Designing a minibinder against a helix-turn-helix type 11 domain-containing protein

The binder covers a surface made of helices and a neighbouring strand, where charged side chains surround a small nonpolar patch of alanines. This surface belongs to the target, a helix-turn-helix type 11 domain-containing protein from Eubacteriales.

Target sequence: MRYSKSYRVLRLYTWLEQRKTISLSGTAADFGIDERTVQRDIADIRAFLADFNTETGKRRTISYNREKDSYVMKIDGM

Starting binder, 92 residues: SLELFRELLAAAIEEISKRGFEAEISESIQSENPNGPGSVLLDVKPKGSSIIDSSVILMVSMGLIEVDIVTRNDEYYAKLEAALKEAVEAVQ

All structures and outcomes here are computed, and none has been confirmed by experiment. Each trial changes the best design so far, called the baseline, and is compared with it.

1. Problem: Binder Ser39, on strand 2, grazes target Ala47, and the backbone of binder loop residue Thr71 hydrogen-bonds to target Arg66. What does Ser39Met + Thr71Tyr do? Solution: The pair is predicted to impair binding severely, and the binder can no longer be placed with confidence. Either larger side chain might crowd the interface, but their effects cannot be separated.

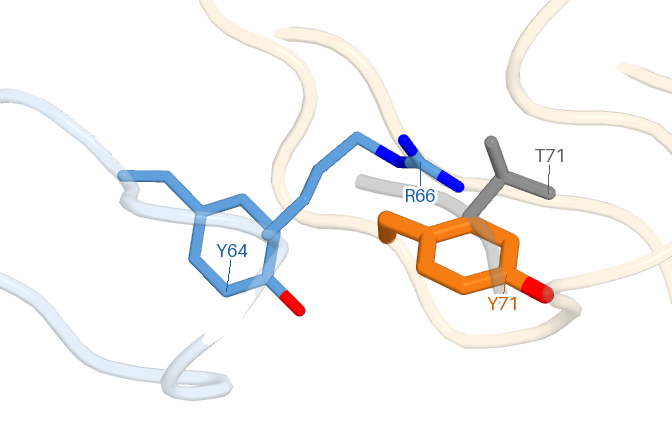
Thr71Tyr laid onto the baseline pose near target Tyr64 and Arg66, with the old side chain gray, the new one orange and target residues blue. In every panel, a dashed line is a polar contact in that particular model; the description keeps to bonds found in a majority of the models.

2. Problem: Binder Leu41, on strand 2, rests against target Gln39, Arg40 and Ala43. Binder Asp68, on strand 4, forms a salt bridge with target Arg46 and a hydrogen bond to the backbone of target Tyr64. How does Leu41Ile + Asp68Tyr fare? Solution: Predicted binding is greatly reduced, with no reliable pose to inspect. Tyrosine cannot keep the salt bridge, and isoleucine branches closer to the backbone than leucine, so either change could be responsible.

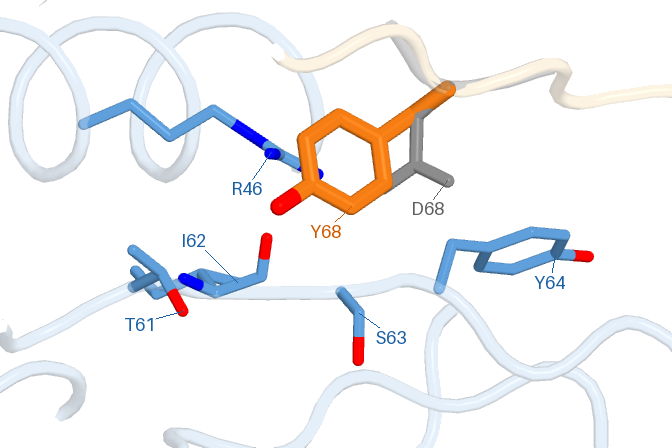
Asp68Tyr laid onto the baseline pose, with target Arg46 and Thr61 through Tyr64.

3. Problem: Binder Glu66, on strand 4, makes only marginal contact with target Thr61. What follows from Glu66Met? Solution: The change is predicted to destabilize the complex greatly, leaving its arrangement uncertain. So faint a contact does not explain this, though the negative charge may matter near target Arg46.

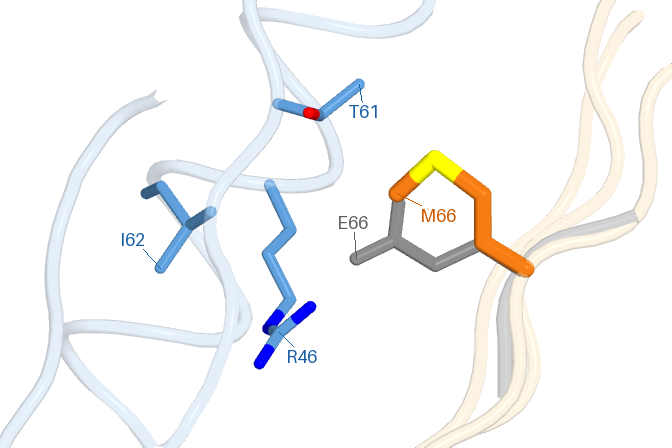
Glu66Met overlaid on the baseline pose beside target Arg46, Thr61 and Ile62.

4. Problem: Binder Met62 sits in a loop, against target Asn53 and Thr54. What is the effect of Met62Phe? Solution: It is expected to reduce affinity sharply, and no dependable pose emerges. Both residues are hydrophobic, but a rigid ring may not fit where flexible methionine can bend along the surface.

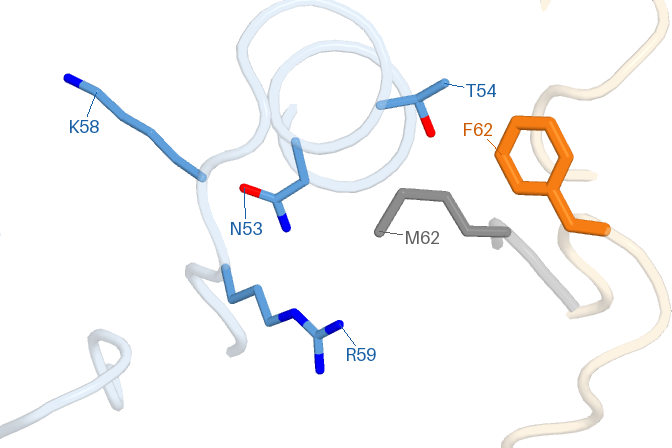
Met62Phe with target Asn53, Thr54, Lys58 and Arg59.

5. Problem: On the binder's second helix, Tyr77 lies against target Arg66. How does the complex respond to Tyr77Ile? Solution: Predicted binding falls steeply, and the binder's position becomes unclear. An aromatic face is a good partner for arginine's flat, positively charged end, and the shorter, aliphatic isoleucine probably cannot substitute for it.

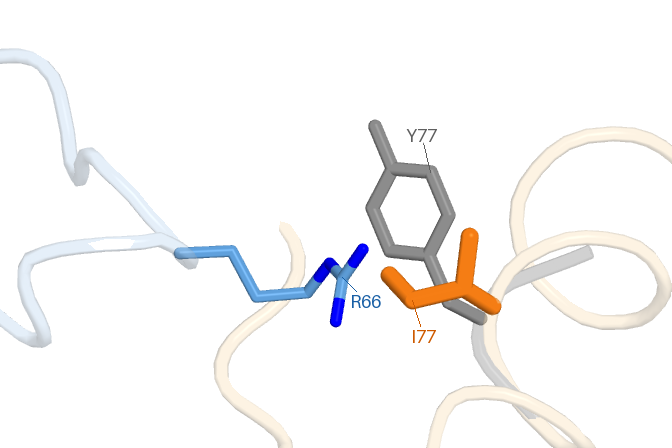
Tyr77Ile beside target Arg66.

6. Problem: Binder Ser61, on strand 3, hydrogen-bonds to the backbone of target Ala50. What happens with Ser61Ala? Solution: The change is predicted to impair binding, clearly but less severely than the preceding ones. The pose is too uncertain to show new contacts. Alanine differs from serine only in lacking the hydroxyl, which suggests that the hydrogen bond contributes.

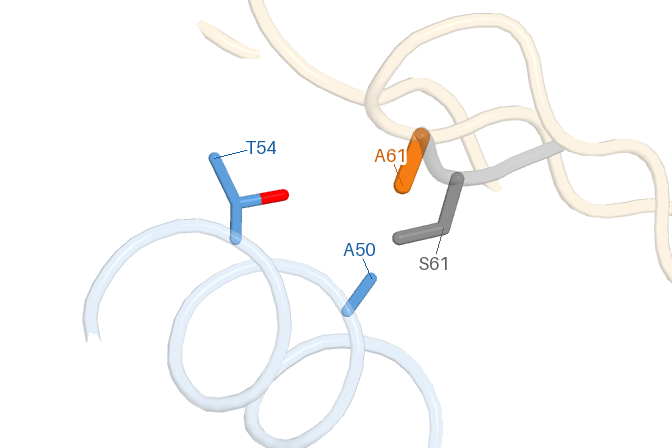
Ser61Ala with target Ala50 and Thr54.

7. Problem: Binder loop residue Asn33 has no consistent contact with the target. What does Asn33Arg do? Solution: It is predicted to improve binding and joins the baseline. Arg33 leans on target Thr54 and forms a salt bridge with target Glu55, while binder Ser31 gains a hydrogen bond to target Asp51. A long, positive side chain apparently reaches an acidic spot that asparagine leaves unused.

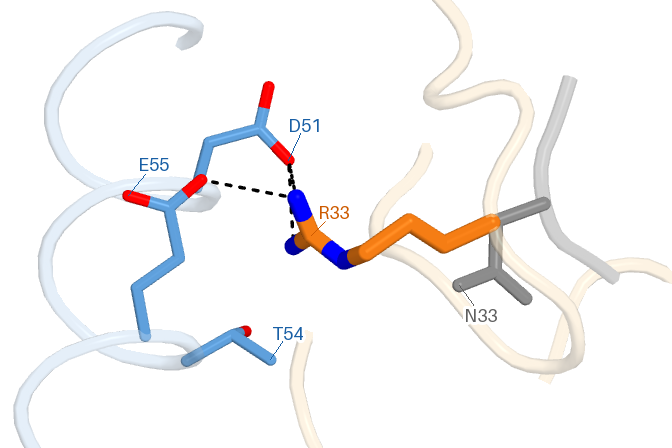
Asn33Arg with target Asp51, Thr54 and Glu55.

8. Problem: Binder Arg33 now touches target Thr54 and pairs with target Glu55. How does Arg33Lys compare? Solution: Predicted binding is essentially unchanged, and the baseline keeps arginine. Lysine lies against target Glu55 and preserves the salt bridge, although binder Met59 loses contact with target Ala50. Charge and reach seem to matter more than the shape of the charged group.

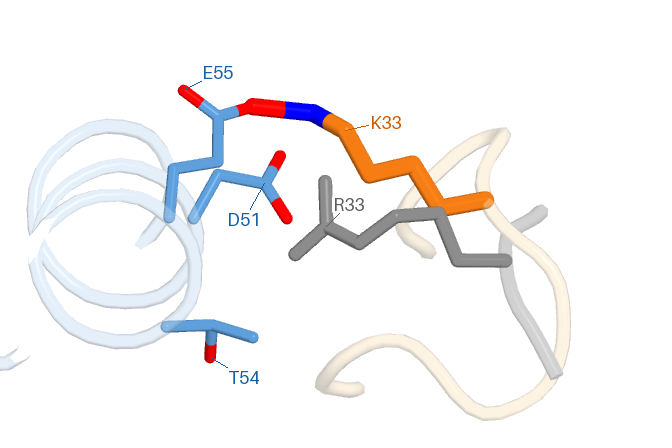
Arg33Lys with target Asp51, Thr54 and Glu55.

9. Problem: Binder loop residue Ser31 hydrogen-bonds to target Asp51, and binder Asp74, on helix 2, forms a salt bridge with target Arg66. What comes of Ser31His + Asp74Tyr? Solution: Together they are expected to reduce affinity greatly, and the binder has no trustworthy placement. Tyrosine removes a charge pair and histidine may be too bulky for serine's site, but neither change is tested alone.

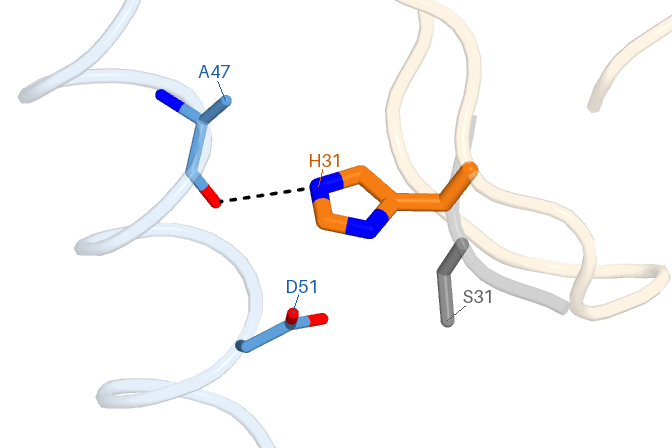
Ser31His near target Ala47 and Asp51.

10. Problem: Binder Leu41 contacts target Gln39, Arg40 and Ala43. What is the result of Leu41Lys? Solution: The complex is predicted to be strongly destabilized, and its geometry is unresolved. The likely cost is a positive charge in a site suited to nonpolar packing, close to the positive target residues Arg36 and Arg40.

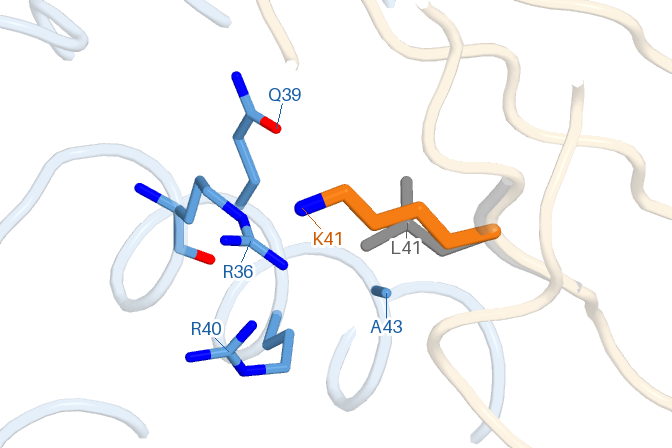
Leu41Lys laid onto the baseline pose among target Arg36, Gln39, Arg40 and Ala43.

11. Problem: On strand 2, binder Asp43 forms a salt bridge with target Arg36. How does Asp43Ala fare? Solution: It is predicted to impair binding severely, and no convincing pose remains. Alanine has neither the charge nor the side-chain hydrogen-bond acceptors to engage arginine, so this salt bridge appears to be an important anchor.

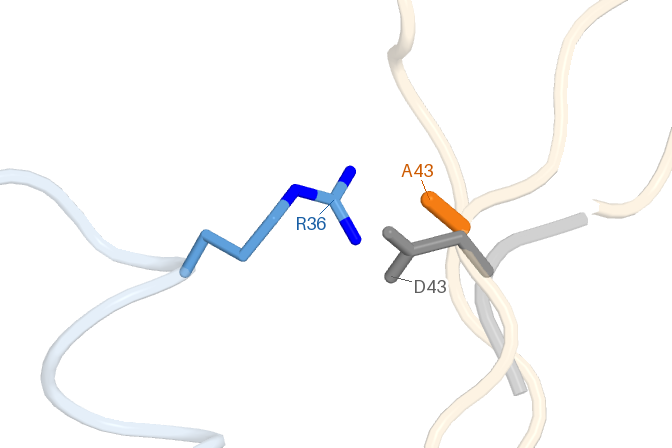
Asp43Ala beside target Arg36.

12. Problem: Binder Ile29, on strand 1, touches target Asp44 and Ala47. Binder Asp68 pairs with target Arg46 and both touches and hydrogen-bonds to target Tyr64. What does Ile29Thr + Asp68Tyr do? Solution: Predicted binding is much reduced, and new contacts cannot be assigned reliably. Suspicion falls on Asp68Tyr, which is shared with trial 2, but the smaller, more polar threonine could also weaken packing.

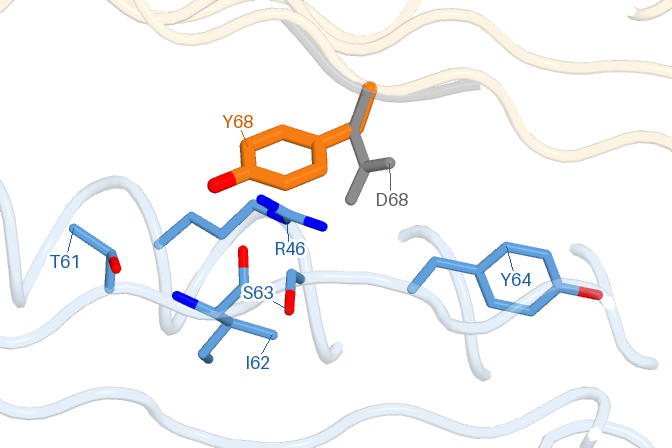
Asp68Tyr overlaid on the baseline pose, with target Arg46 and Thr61 through Tyr64.

13. Problem: Binder Arg33 rests on target Thr54 and forms a salt bridge with target Glu55. What about Arg33His? Solution: This change is expected to reduce affinity, so arginine stays. Histidine still touches target Glu55, but a hydrogen bond replaces the salt bridge. Since lysine serves about as well as arginine, histidine probably falls short by being shorter and mostly uncharged.

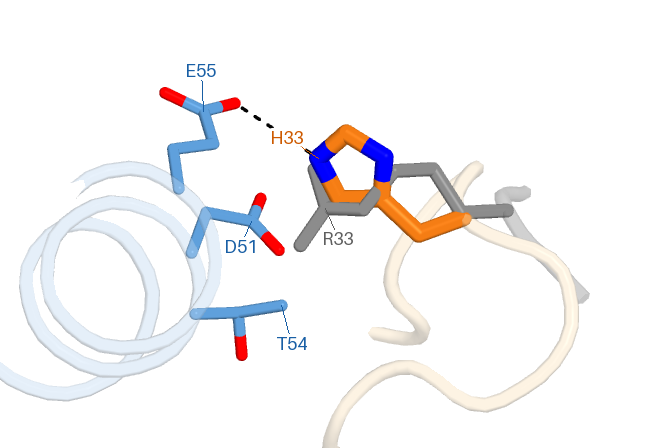
Arg33His with target Asp51, Thr54 and Glu55.

14. Problem: Binder Asp68 engages the charge of target Arg46 and the backbone of target Tyr64. What happens with Asp68Leu alone? Solution: It is predicted to destabilize the complex greatly, with no well-defined pose. Leucine has a similar branched shape but no carboxylate, which suggests that the polar interactions are what count. That reading also fits both trials containing Asp68Tyr.

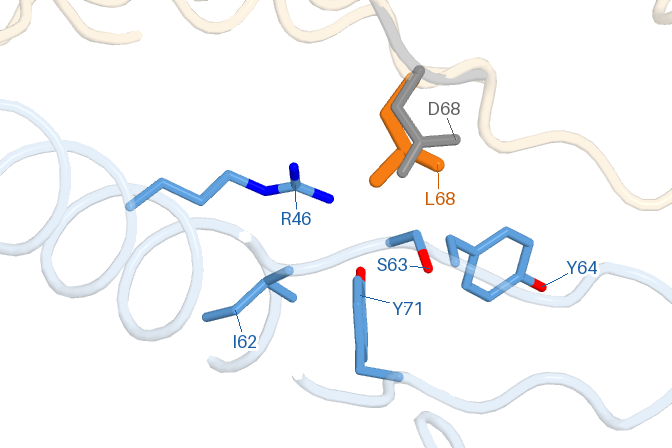
Asp68Leu laid onto the baseline pose near target Arg46, Ile62, Ser63, Tyr64 and Tyr71.

15. Problem: Binder loop residue Asn73 just brushes target Arg66. What is the effect of Asn73Gln? Solution: Predicted binding stays about the same, and the change is not kept. Glutamine makes equally slight contact, so the extra length seems to offer little. The backbone hydrogen bond from binder Thr71 to target Arg66 disappears at no evident cost.

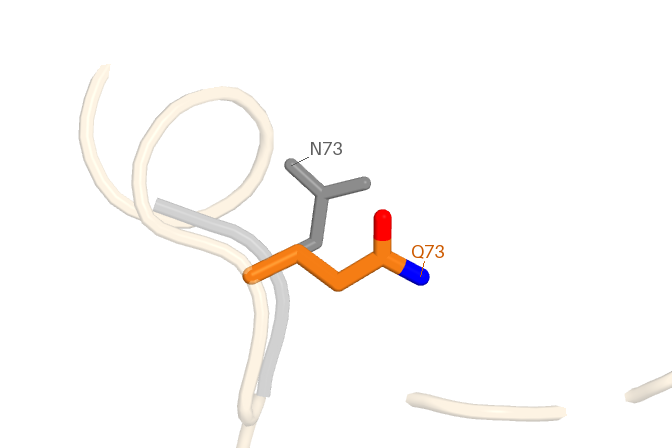
Asn73Gln, with no target residue close enough to be drawn.

16. Problem: Binder Ile57, on strand 3, sits against target Arg46. How does the complex respond to Ile57Phe? Solution: The change is expected to enhance affinity greatly and enters the baseline. The ring touches target Ala43 as well as Arg46, probably filling the space over the helix more completely. The gain comes even though binder Leu41 loses contact with target Ala43, and binder Met62 with target Thr54.

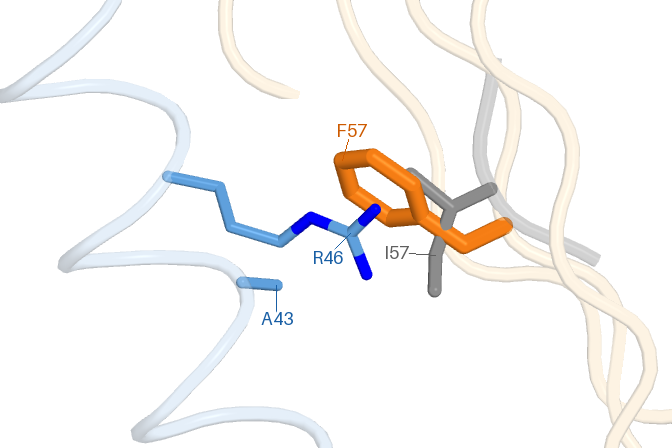
Ile57Phe with target Ala43 and Arg46.

17. Problem: Binder Thr71 hydrogen-bonds to target Arg66 through its backbone. What follows from Thr71Ser? Solution: There is no appreciable shift in predicted binding, and threonine is retained. Serine makes the same backbone bond, so threonine's methyl group appears to contribute little.

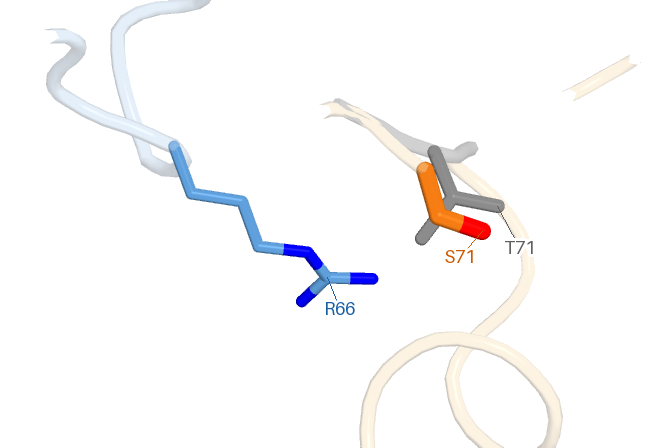
Thr71Ser beside target Arg66.

18. Problem: Binder Glu27, on strand 1, touches target Arg40 and lies near the like charge of target Asp44. Binder Val70, on strand 4, rests on target Tyr64. What does Glu27Leu + Val70Arg do? Solution: The pair is predicted to impair binding severely. Arg70 contacts target Leu24 and Tyr64 and forms salt bridges with target Glu35 and Asp69, but Leu27 has no steady partner and the binder shifts. Binder Ser28 and Gln30 gain hydrogen bonds to target Arg40 and Asp44, respectively. Meanwhile, binder Ile29 leaves target Asp44 and Ala47, binder Ser31 loses target Asp51, and binder Glu32 approaches the like-charged target Asp44. The new salt bridges apparently cannot offset this disruption, though neither change can be singled out as its cause.

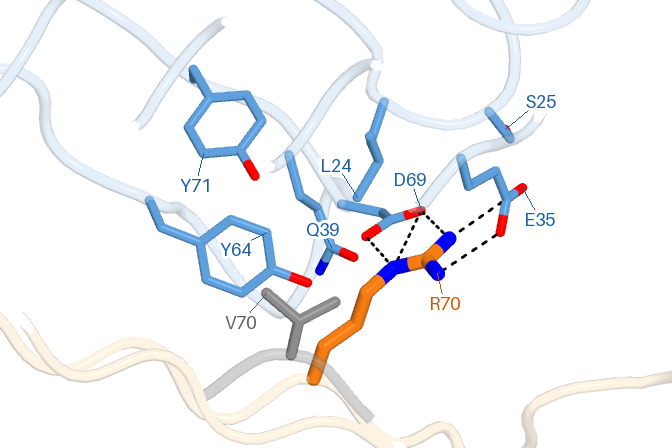
Val70Arg among target Leu24, Ser25, Glu35, Gln39, Tyr64, Asp69 and Tyr71.

19. Problem: Binder Glu27 lies against target Arg40 and near target Asp44, while binder Ile29 touches target Asp44 and Ala47. How does Glu27Lys + Ile29Tyr fare? Solution: The pair is predicted to stabilize the complex, and both changes are kept. Lys27 touches target Arg40 and forms a salt bridge with target Asp44, despite the nearby positive charges of target Lys5 and Arg40. Tyr29 lies over target Ala47 and Asp51, hydrogen-bonding to the latter, and binder Ser26 gains a backbone hydrogen bond to target Arg40. The benefit may come from turning repulsion into attraction, from tyrosine's longer reach, or from both.

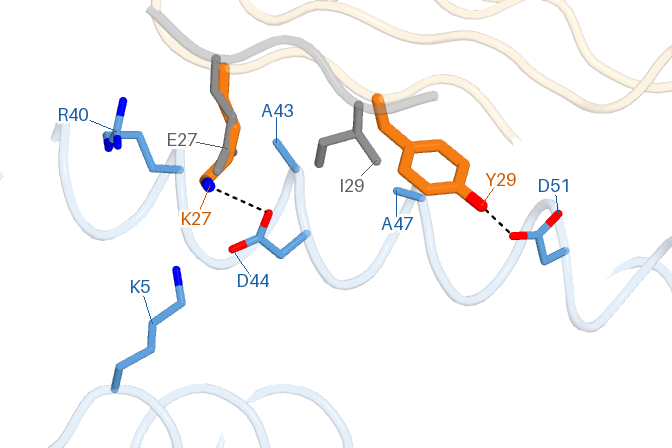
Glu27Lys + Ile29Tyr with target Lys5, Arg40, Ala43, Asp44, Ala47 and Asp51.

The best design overall carries Glu27Lys + Ile29Tyr + Asn33Arg + Ile57Phe. Its predicted binding is greatly improved over the start, and its interface is modelled with confidence.

Final sequence: SLELFRELLAAAIEEISKRGFEAEISKSYQSERPNGPGSVLLDVKPKGSSIIDSSVFLMVSMGLIEVDIVTRNDEYYAKLEAALKEAVEAVQ

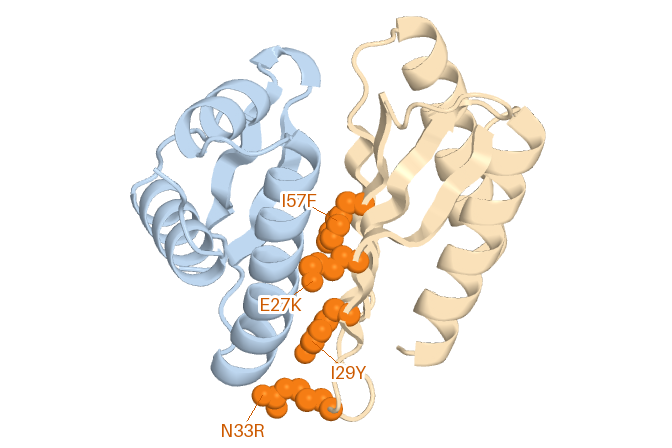
The whole final complex, with the target pale blue, the binder pale orange and the side chains that differ from the start as orange spheres.

Against this target, the predictions favor a nonpolar centre surrounded by matched charges. At the centre, they favor phenylalanine at binder position 57, over target Ala43 and Arg46, with leucine at position 41. Along the acidic stretch of the same target helix, they favor arginine or lysine at binder position 33 for target Glu55, and binder Lys27 with Tyr29, supported only as a pair, for target Asp44 and Asp51.

The target's arginines are best met by acids: binder Asp43 for target Arg36, and binder Asp68 for target Arg46. Binder Glu66 forms salt bridges with target Arg46 and Arg59 in the final model, which may explain its sensitivity to replacement. Target Arg66 is met by the ring of binder Tyr77 and the charge of binder Asp74, although the latter is never changed alone. The binder's Ser61 hydroxyl and flexible Met62 are also worth keeping, while positions 71 and 73 tolerate the conservative changes tried.

The predictions disfavor removing the acids at binder positions 43, 66 and 68, placing a positive charge at 41, adding a ring at 62 or losing the ring at 77. They also suggest avoiding combinations that gain contacts at one edge while displacing strand 1 from its seat on the target helix.